Designing a nanobody against a bacterial putative Se/S carrier protein-like domain

The surface this nanobody covers runs from a helical face of the target, across neighbouring strands, and onto a loop. The target is a bacterial putative Se/S carrier protein-like domain-containing protein, possibly just one domain of it.

Target sequence: MTGKPDYLIALFNSVSHVIRAERILNGQGIPHKIVPVPKHISSDCGVCIRFLPEYRDQIIQKLEGKTEIIEIREL

Starting nanobody: EVQLVESGGGLVQPGGSLRLSCAASDYTSSIIATGWYRQAPGKGREFVAAILSGGETNYADSVKGRFTISRDNSKNTVYLQMNSLRAEDTAVYYCAAIVRLGGLYEYWGQGTQVTVSS

Modelled complex:
């Protein structure tokens, strides 16, 4: 049976950007996890933030102007 | 405070191997990710490899199949085994960690030089 969630990831320019994003999302209670960037994606920092698609717009809104998301990709 | 100390750099011929070590002053529960980055002369810093506290790993395309990151929790140390070294691997290699201390913080080592030359 299917039902497995398709995750999204947010990519960032640096570890510092990832940490800033994590702090904001954690303070808002938005479910997320720091994971390695998938093997098929080139990365400047090696880690990214994984989340469920239903939080995409919230995440974009809460991080706007605070820490730059480079790209959101399917995991 | 977490301190990271790199070691194991040096001069090696093409095709050779080196093993870098990143020893942390405090490994207990606080480190959630450790990674290796490198900076060659005249270039920006480049991601090399990372290992998360759960054991998941990631590598830059340029090092896949040649480099292996691993962790020894009993020694508070993360290793980078570098095989089949090439001239383009010449760089200062930095260890970095993401640490949870109420919030998330990043810590960097001072760097260790790797030189691949005939």
């Amino acid at each position: 049976m299917t039902g497995k969630p398709d995750y999204l990831i947010a990519l960032f320019n640096s570890v510092s950007h990832v940490i800033r994003a994590e702090r904001i999302l954690n303070g808002q209670g938005i479910p997320h996890k720091i994971v390695p960037v998938p093997k098929h994606i080139s990365s400047d920092c090696g880690v990214c933030i994984r989340f469920l698609p239903e939080y995409r717009d919230q995440i974009i809104q809460k991080l706007e102007g605070k820490t730059e998301i480079i790209e959101i990709r399917e995991l | 405070e977490v301190q990271l100390v790199e070691s194991g750099g040096g001069l090696v011929q093409p095709g050779g191997s080196l093993r870098l070590s990143c020893a942390a002053s405090d490994y207990t529960s606080s480190i959630i990710a450790t990674g290796w980055y490198r900076q060659a002369p005249g270039k920006g810093r480049e991601f090399v490899a990372a290992i998360l506290s759960g054991g998941e790993t990631n590598y830059a395309d340029s090092v896949k199949g040649r480099f292996t990151i691993s962790r020894d929790n009993s020694k508070n140390t993360v290793y980078l085994q570098m095989n089949s070294l090439r001239a383009e691997d010449t760089a200062v290699y930095y260890c970095a960690a993401i640490v949870r201390l109420g919030g998330l913080y990043e810590y960097w080592g001072q760097g260790t030089q790797v030189t691949v030359s005939s």

All structures and changes in binding here are computed, and none has been checked by measurement. Residues are numbered sequentially along each chain, without an antibody scheme. Every substitution is in the binder, and each mutant is built from and compared with the baseline, the best design so far.

1. Is binding diminished in the Leu104Tyr mutant? Prediction: yes, diminished. In CDR3, the binder's Leu104 rests against the target's helical Ile19 and Glu22. With tyrosine the complex cannot be placed reliably, so contacts offer no explanation. The starting design stays as the baseline.

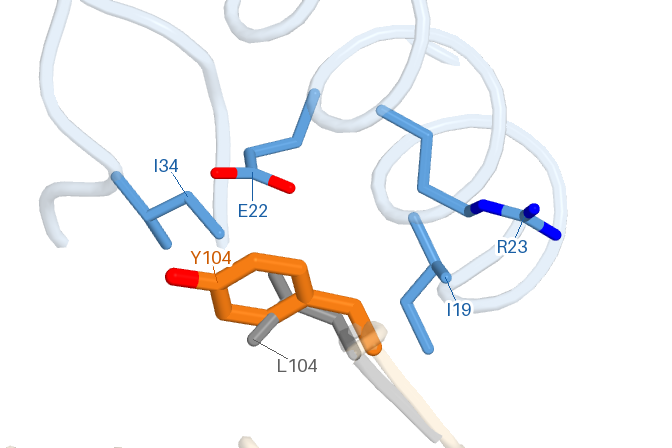
Leu104Tyr laid onto the earlier pose near target Ile19, Glu22, Arg23 and Ile34, with the old side chain gray, the new one orange and target residues blue. Here and below, any dashes link polar atoms that lie close in one sampled model; the text follows the consensus of the predictions, so the two can differ.

2. If we introduce Ile98Phe + Tyr105Leu, should the binder improve? Prediction: no, expect a decline. In CDR3, Ile98 makes hydrophobic contact with target Val15 and Ile19, while Tyr105 only grazes Ile19. The mutant has no dependable binding geometry, and neither substitution can be singled out.

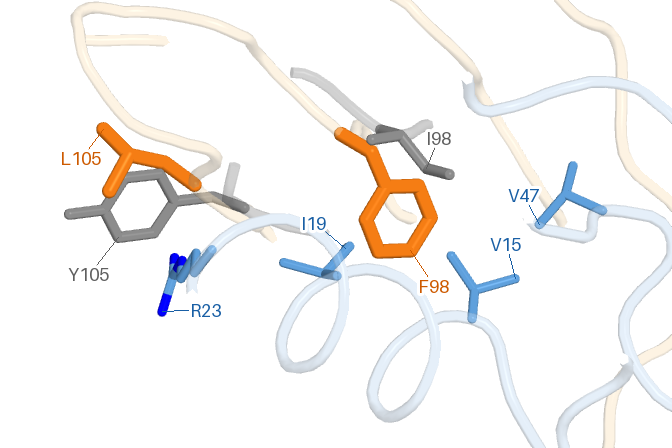
Ile98Phe + Tyr105Leu near target Val15, Ile19, Arg23 and Val47.

3. Does Leu52Thr + Leu104Trp undermine what the baseline does well? Prediction: yes, it does. The binder's Leu52, in CDR2, lies against target Val35 and Pro36. Threonine offers less nonpolar surface there, while tryptophan adds bulk beside the helix. Either could matter, but the modelled complex is too uncertain to tell.

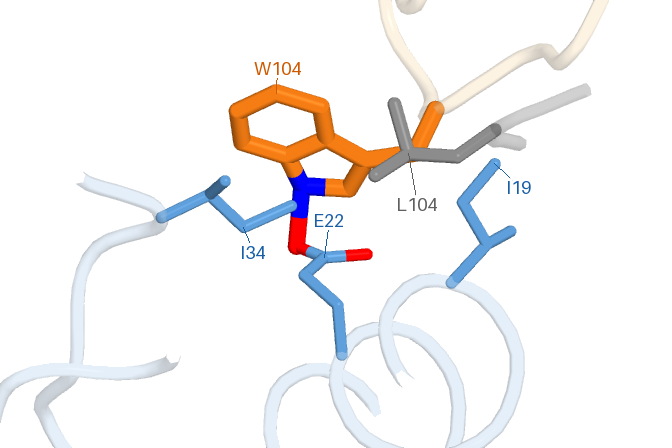
Leu104Trp near target Ile19, Glu22 and Ile34.

4. Does Ile98Met weaken binding? Prediction: yes, it is weaker. Methionine keeps a hydrophobic side chain opposite target Val15 and Ile19, yet no reliable arrangement emerges. Isoleucine's compact, branched shape may count for more than hydrophobicity alone.

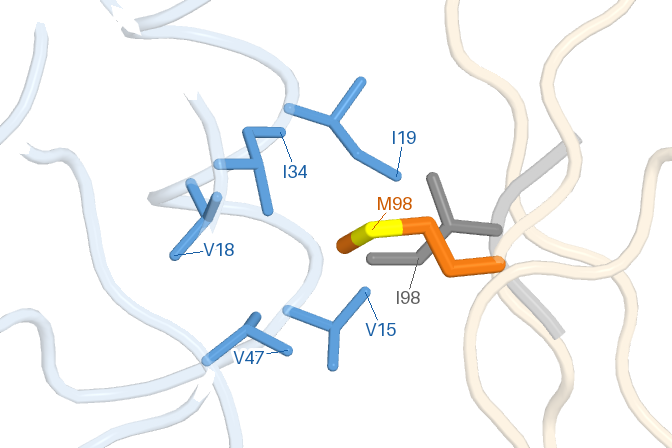
Ile98Met near target Val15, Ile19, Ile34 and Val47.

5. Should we expect Leu104Phe to improve the binder? Prediction: no, expect a decline. Another ring replaces the leucine beside target Ile19 and Glu22, and again the placement is uncertain. Phenylalanine has no hydroxyl, so that group alone is unlikely to explain the first mutant's result.

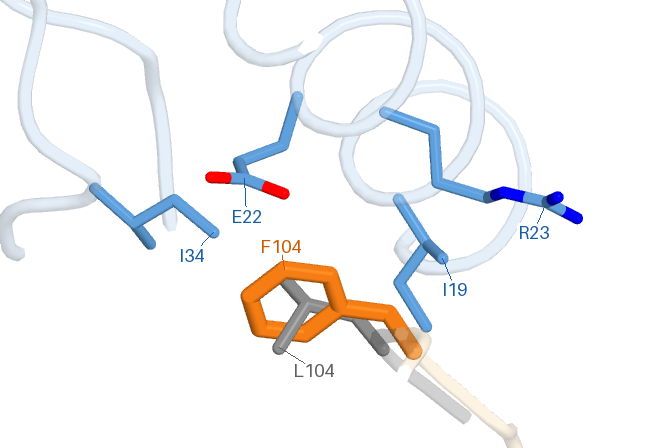
Leu104Phe near target Ile19, Glu22, Arg23 and Ile34.

6. Does Leu52Phe undercut the baseline's hold on the target? Prediction: no, it builds on it. The ring keeps leucine's contacts with target Val35 and Pro36 and also reaches Ile34 and Val47, probably covering this nonpolar patch more fully. Elsewhere, binder Tyr37 gains contact with target Val15, and binder Ile98 with target Val47. This mutant becomes the baseline.

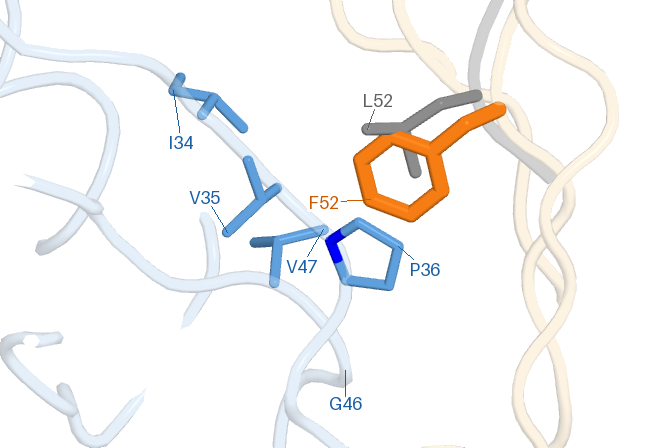
Leu52Phe near target Ile34, Val35, Pro36 and Val47.

7. Is binding diminished in the Asn58Leu mutant? Prediction: yes, diminished. The binder's Asn58, in CDR2, hydrogen-bonds to the backbone of target Val37 and Gly46. Leucine touches both, along with Lys39, but its side chain cannot form those bonds. In this setting the packing apparently fails to repay their loss, and asparagine stays.

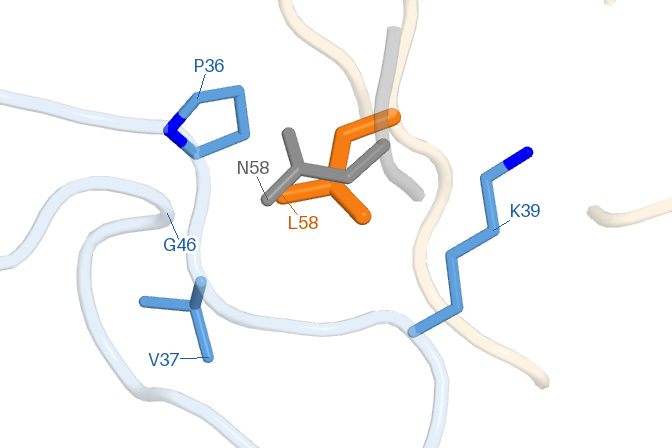
Asn58Leu near target Pro36, Val37, Lys39 and Gly46.

8. If we introduce Phe52Lys + Asn58Met, should the binder improve? Prediction: no, expect a steep decline. Lysine brings a charge to the nonpolar target patch that the ring covers, and methionine gives up asparagine's hydrogen bonds to the loop. Both are plausible costs, though no credible complex is available to confirm either.

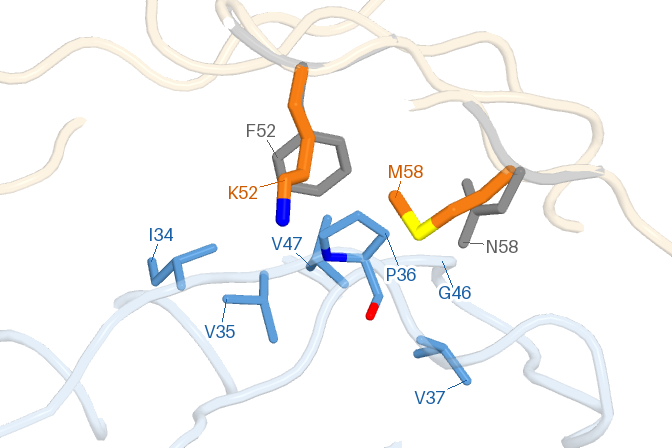
Phe52Lys + Asn58Met laid onto the earlier pose near target Ile34, Pro36, Val37, Gly46 and Val47.

9. Does Ile98Val + Leu104Ile undermine the baseline? Prediction: yes, severely. The binder's Ile98 now touches target Val15, Ile19 and Val47. Its Leu104 touches target Ile19, Glu22 and Ile34, and bonds through its backbone to Arg23. Shortening one side chain and shifting the other's branch leaves the docking unresolved, suggesting that even conservative changes can disturb this fit.

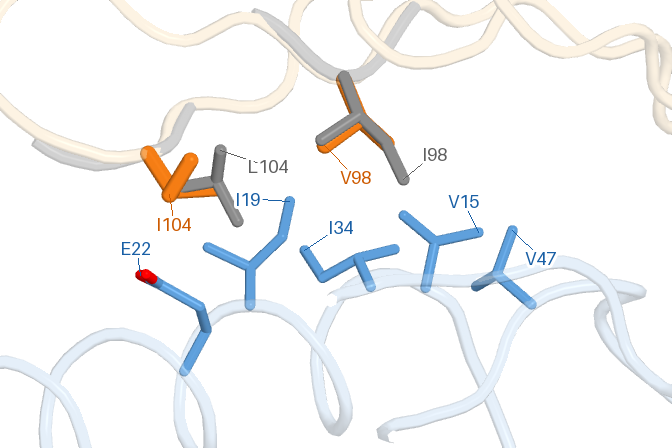
Ile98Val + Leu104Ile near target Val15, Ile19, Glu22, Ile34 and Val47.

10. Is binding reduced by Phe52Pro + Leu104Met? Prediction: yes, greatly. Proline removes the aromatic ring from target Pro36 and Val47 and constrains the CDR2 backbone, while methionine puts a more flexible chain beside the helix. With no trustworthy structure, their separate effects are unknown.

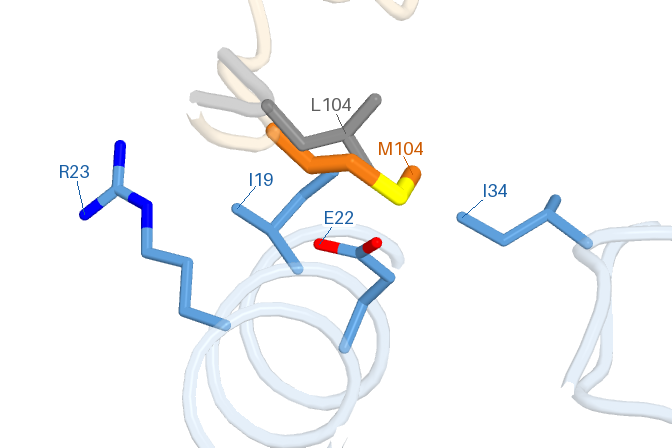
Leu104Met laid onto the earlier pose near target Ile19, Glu22, Arg23 and Ile34.

11. Should we expect Ala33Met + Glu106Leu to improve the binder? Prediction: yes, improvement expected. In CDR1, Ala33 has no lasting contact, whereas methionine reaches target Val47. In CDR3, Leu106 keeps glutamate's contacts with target Val15 and Ser16 but loses the hydrogen bond to Ser16. Binder Lys64 also loses its bond to the backbone of target Lys39, and binder Arg100 its salt bridge to target Glu22. Added nonpolar packing seems to outweigh these losses, and both substitutions are carried forward together.

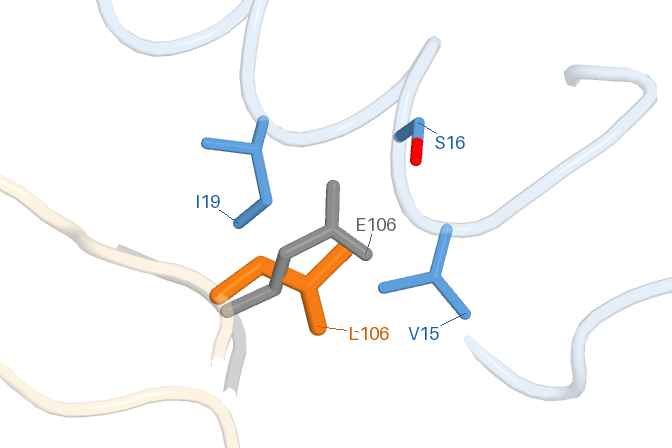
Glu106Leu near target Val15, Ser16 and Ile19.

12. Does Ile98Leu + Tyr105Phe undermine the baseline's strengths? Prediction: yes, it does. Leu98 holds on to target Ile19 but loses Val15 and Val47. Phe105 merely brushes target Ile19 and Arg23, much as tyrosine brushes Arg23. The salt bridge from binder Arg100 to target Glu22 returns without rescuing the mutant. Lost packing at position 98 is the likelier cause, though it is not isolated.

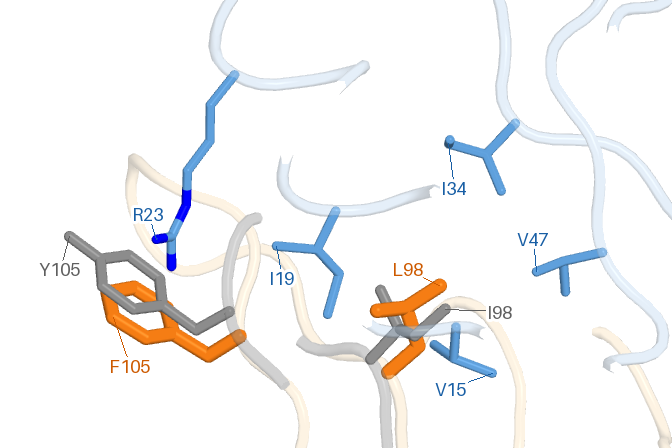
Ile98Leu + Tyr105Phe near target Val15, Ile19, Arg23 and Val47.

13. Is binding diminished in the Asn58Leu + Leu104Tyr mutant? Prediction: no, it is enhanced. Leu58 trades asparagine's hydrogen bonds for packing against target Pro36, Val37, Lys39 and Gly46. Tyr104 gives up target Ile19, keeps the contacts with Glu22, Arg23 and Ile34, and adds a hydrogen bond to the Ile34 backbone. Binder Leu106 picks up Ile19, while binder Phe52 loses target Val35 and binder Thr57 loses a backbone bond to target Lys39. Each substitution fares worse alone on an earlier baseline, so the gain may depend on their pairing, on the intervening changes, or both. This mutant becomes the baseline.

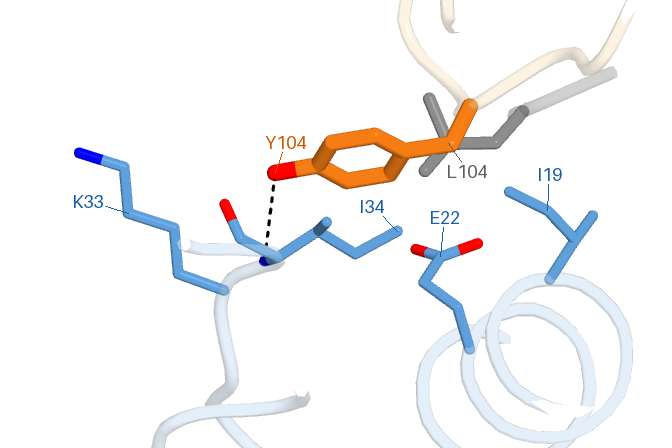
Leu104Tyr near target Ile19, Glu22, Lys33 and Ile34.

14. If we introduce Gly103Phe + Tyr105Gln, should the binder improve? Prediction: no, expect no meaningful change. Neither original CDR3 residue has a persistent contact. Phe103 only skims target Asn26, and Gln105 finds no regular partner, although binder Ile32 now meets target Ile34. Both positions appear peripheral, and the baseline stands.

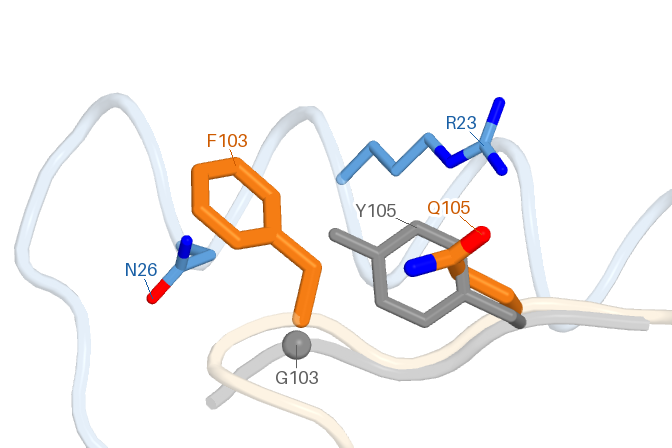
Gly103Phe + Tyr105Gln near target Arg23 and Asn26.

15. Does Phe52Leu + Leu106Ile undermine the baseline? Prediction: yes, severely. The pair removes the ring from target Pro36 and Val47 and reshapes the side chain against target Val15 and Ile19. The complex can no longer be modelled with confidence. Undoing the sixth mutant's gain probably contributes, but isoleucine may as well.

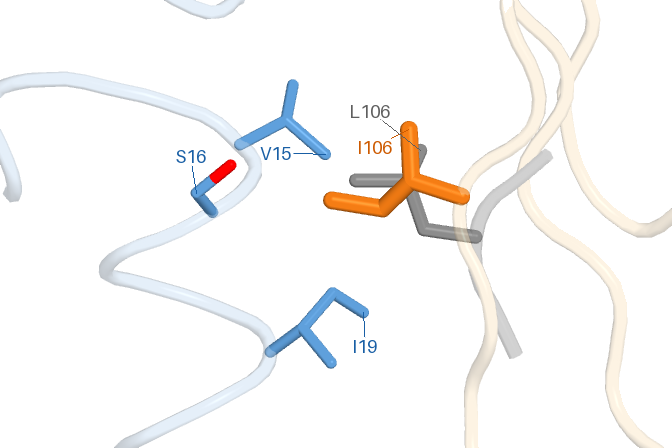
Leu106Ile near target Val15, Ser16 and Ile19.

16. Is binding diminished in the Phe52Leu + Leu106Lys mutant? Prediction: yes, sharply. The ring is lost again, and a charged side chain now faces nonpolar target Val15 and Ile19. No reliable complex emerges. Sharing Phe52Leu with the previous mutant makes that substitution a suspect without clearing lysine.

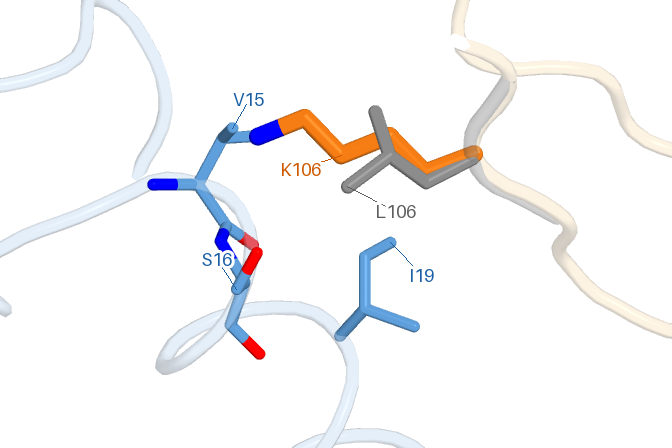
Leu106Lys laid onto the earlier pose near target Val15, Ser16 and Ile19.

The best design is mutant 13, carrying Ala33Met + Leu52Phe + Asn58Leu + Leu104Tyr + Glu106Leu. It is predicted to bind far better than the start, with a confidently modelled interface.

Final nanobody: EVQLVESGGGLVQPGGSLRLSCAASDYTSSIIMTGWYRQAPGKGREFVAAIFSGGETLYADSVKGRFTISRDNSKNTVYLQMNSLRAEDTAVYYCAAIVRLGGYYLYWGQGTQVTVSS

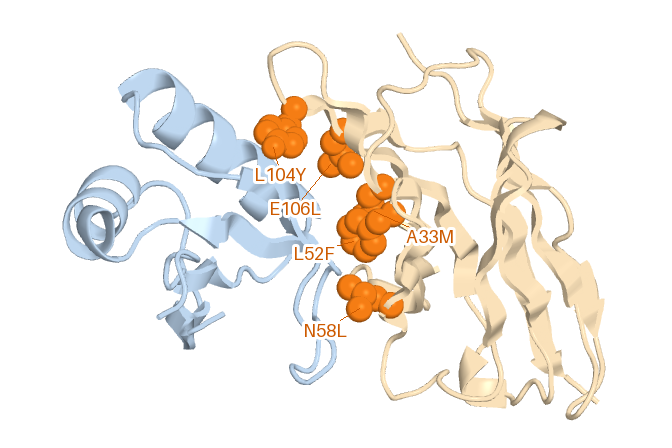
The whole final complex, with the target pale blue, the binder pale orange and the side chains that differ from the start as orange spheres.

The predictions favor closely fitted hydrophobic cover on this target. On the binder, that means phenylalanine at 52 over target Pro36 and Val47, isoleucine at 98 against Val15 and Val47, and leucine at 106 against Val15 and Ile19. Met33 arrives with Leu106 but has no clear contact in the final model. Leu58 on the target's loop and Tyr104 bonding to the Ile34 backbone are favored together, in the later setting.

The framework also carries the interface. Binder Tyr37 and Phe47 meet the loop around target Cys45, binder Trp108 touches Val15, and binder Asp61 hydrogen-bonds to Ser42, though none is tested by substitution.

The predictions disfavor every mutant that replaces Ile98 or removes Phe52, including those that put lysine against nonpolar patches. They show little to gain at binder positions 103 and 105, and no need to preserve the salt bridge to target Glu22 at the expense of hydrophobic fit.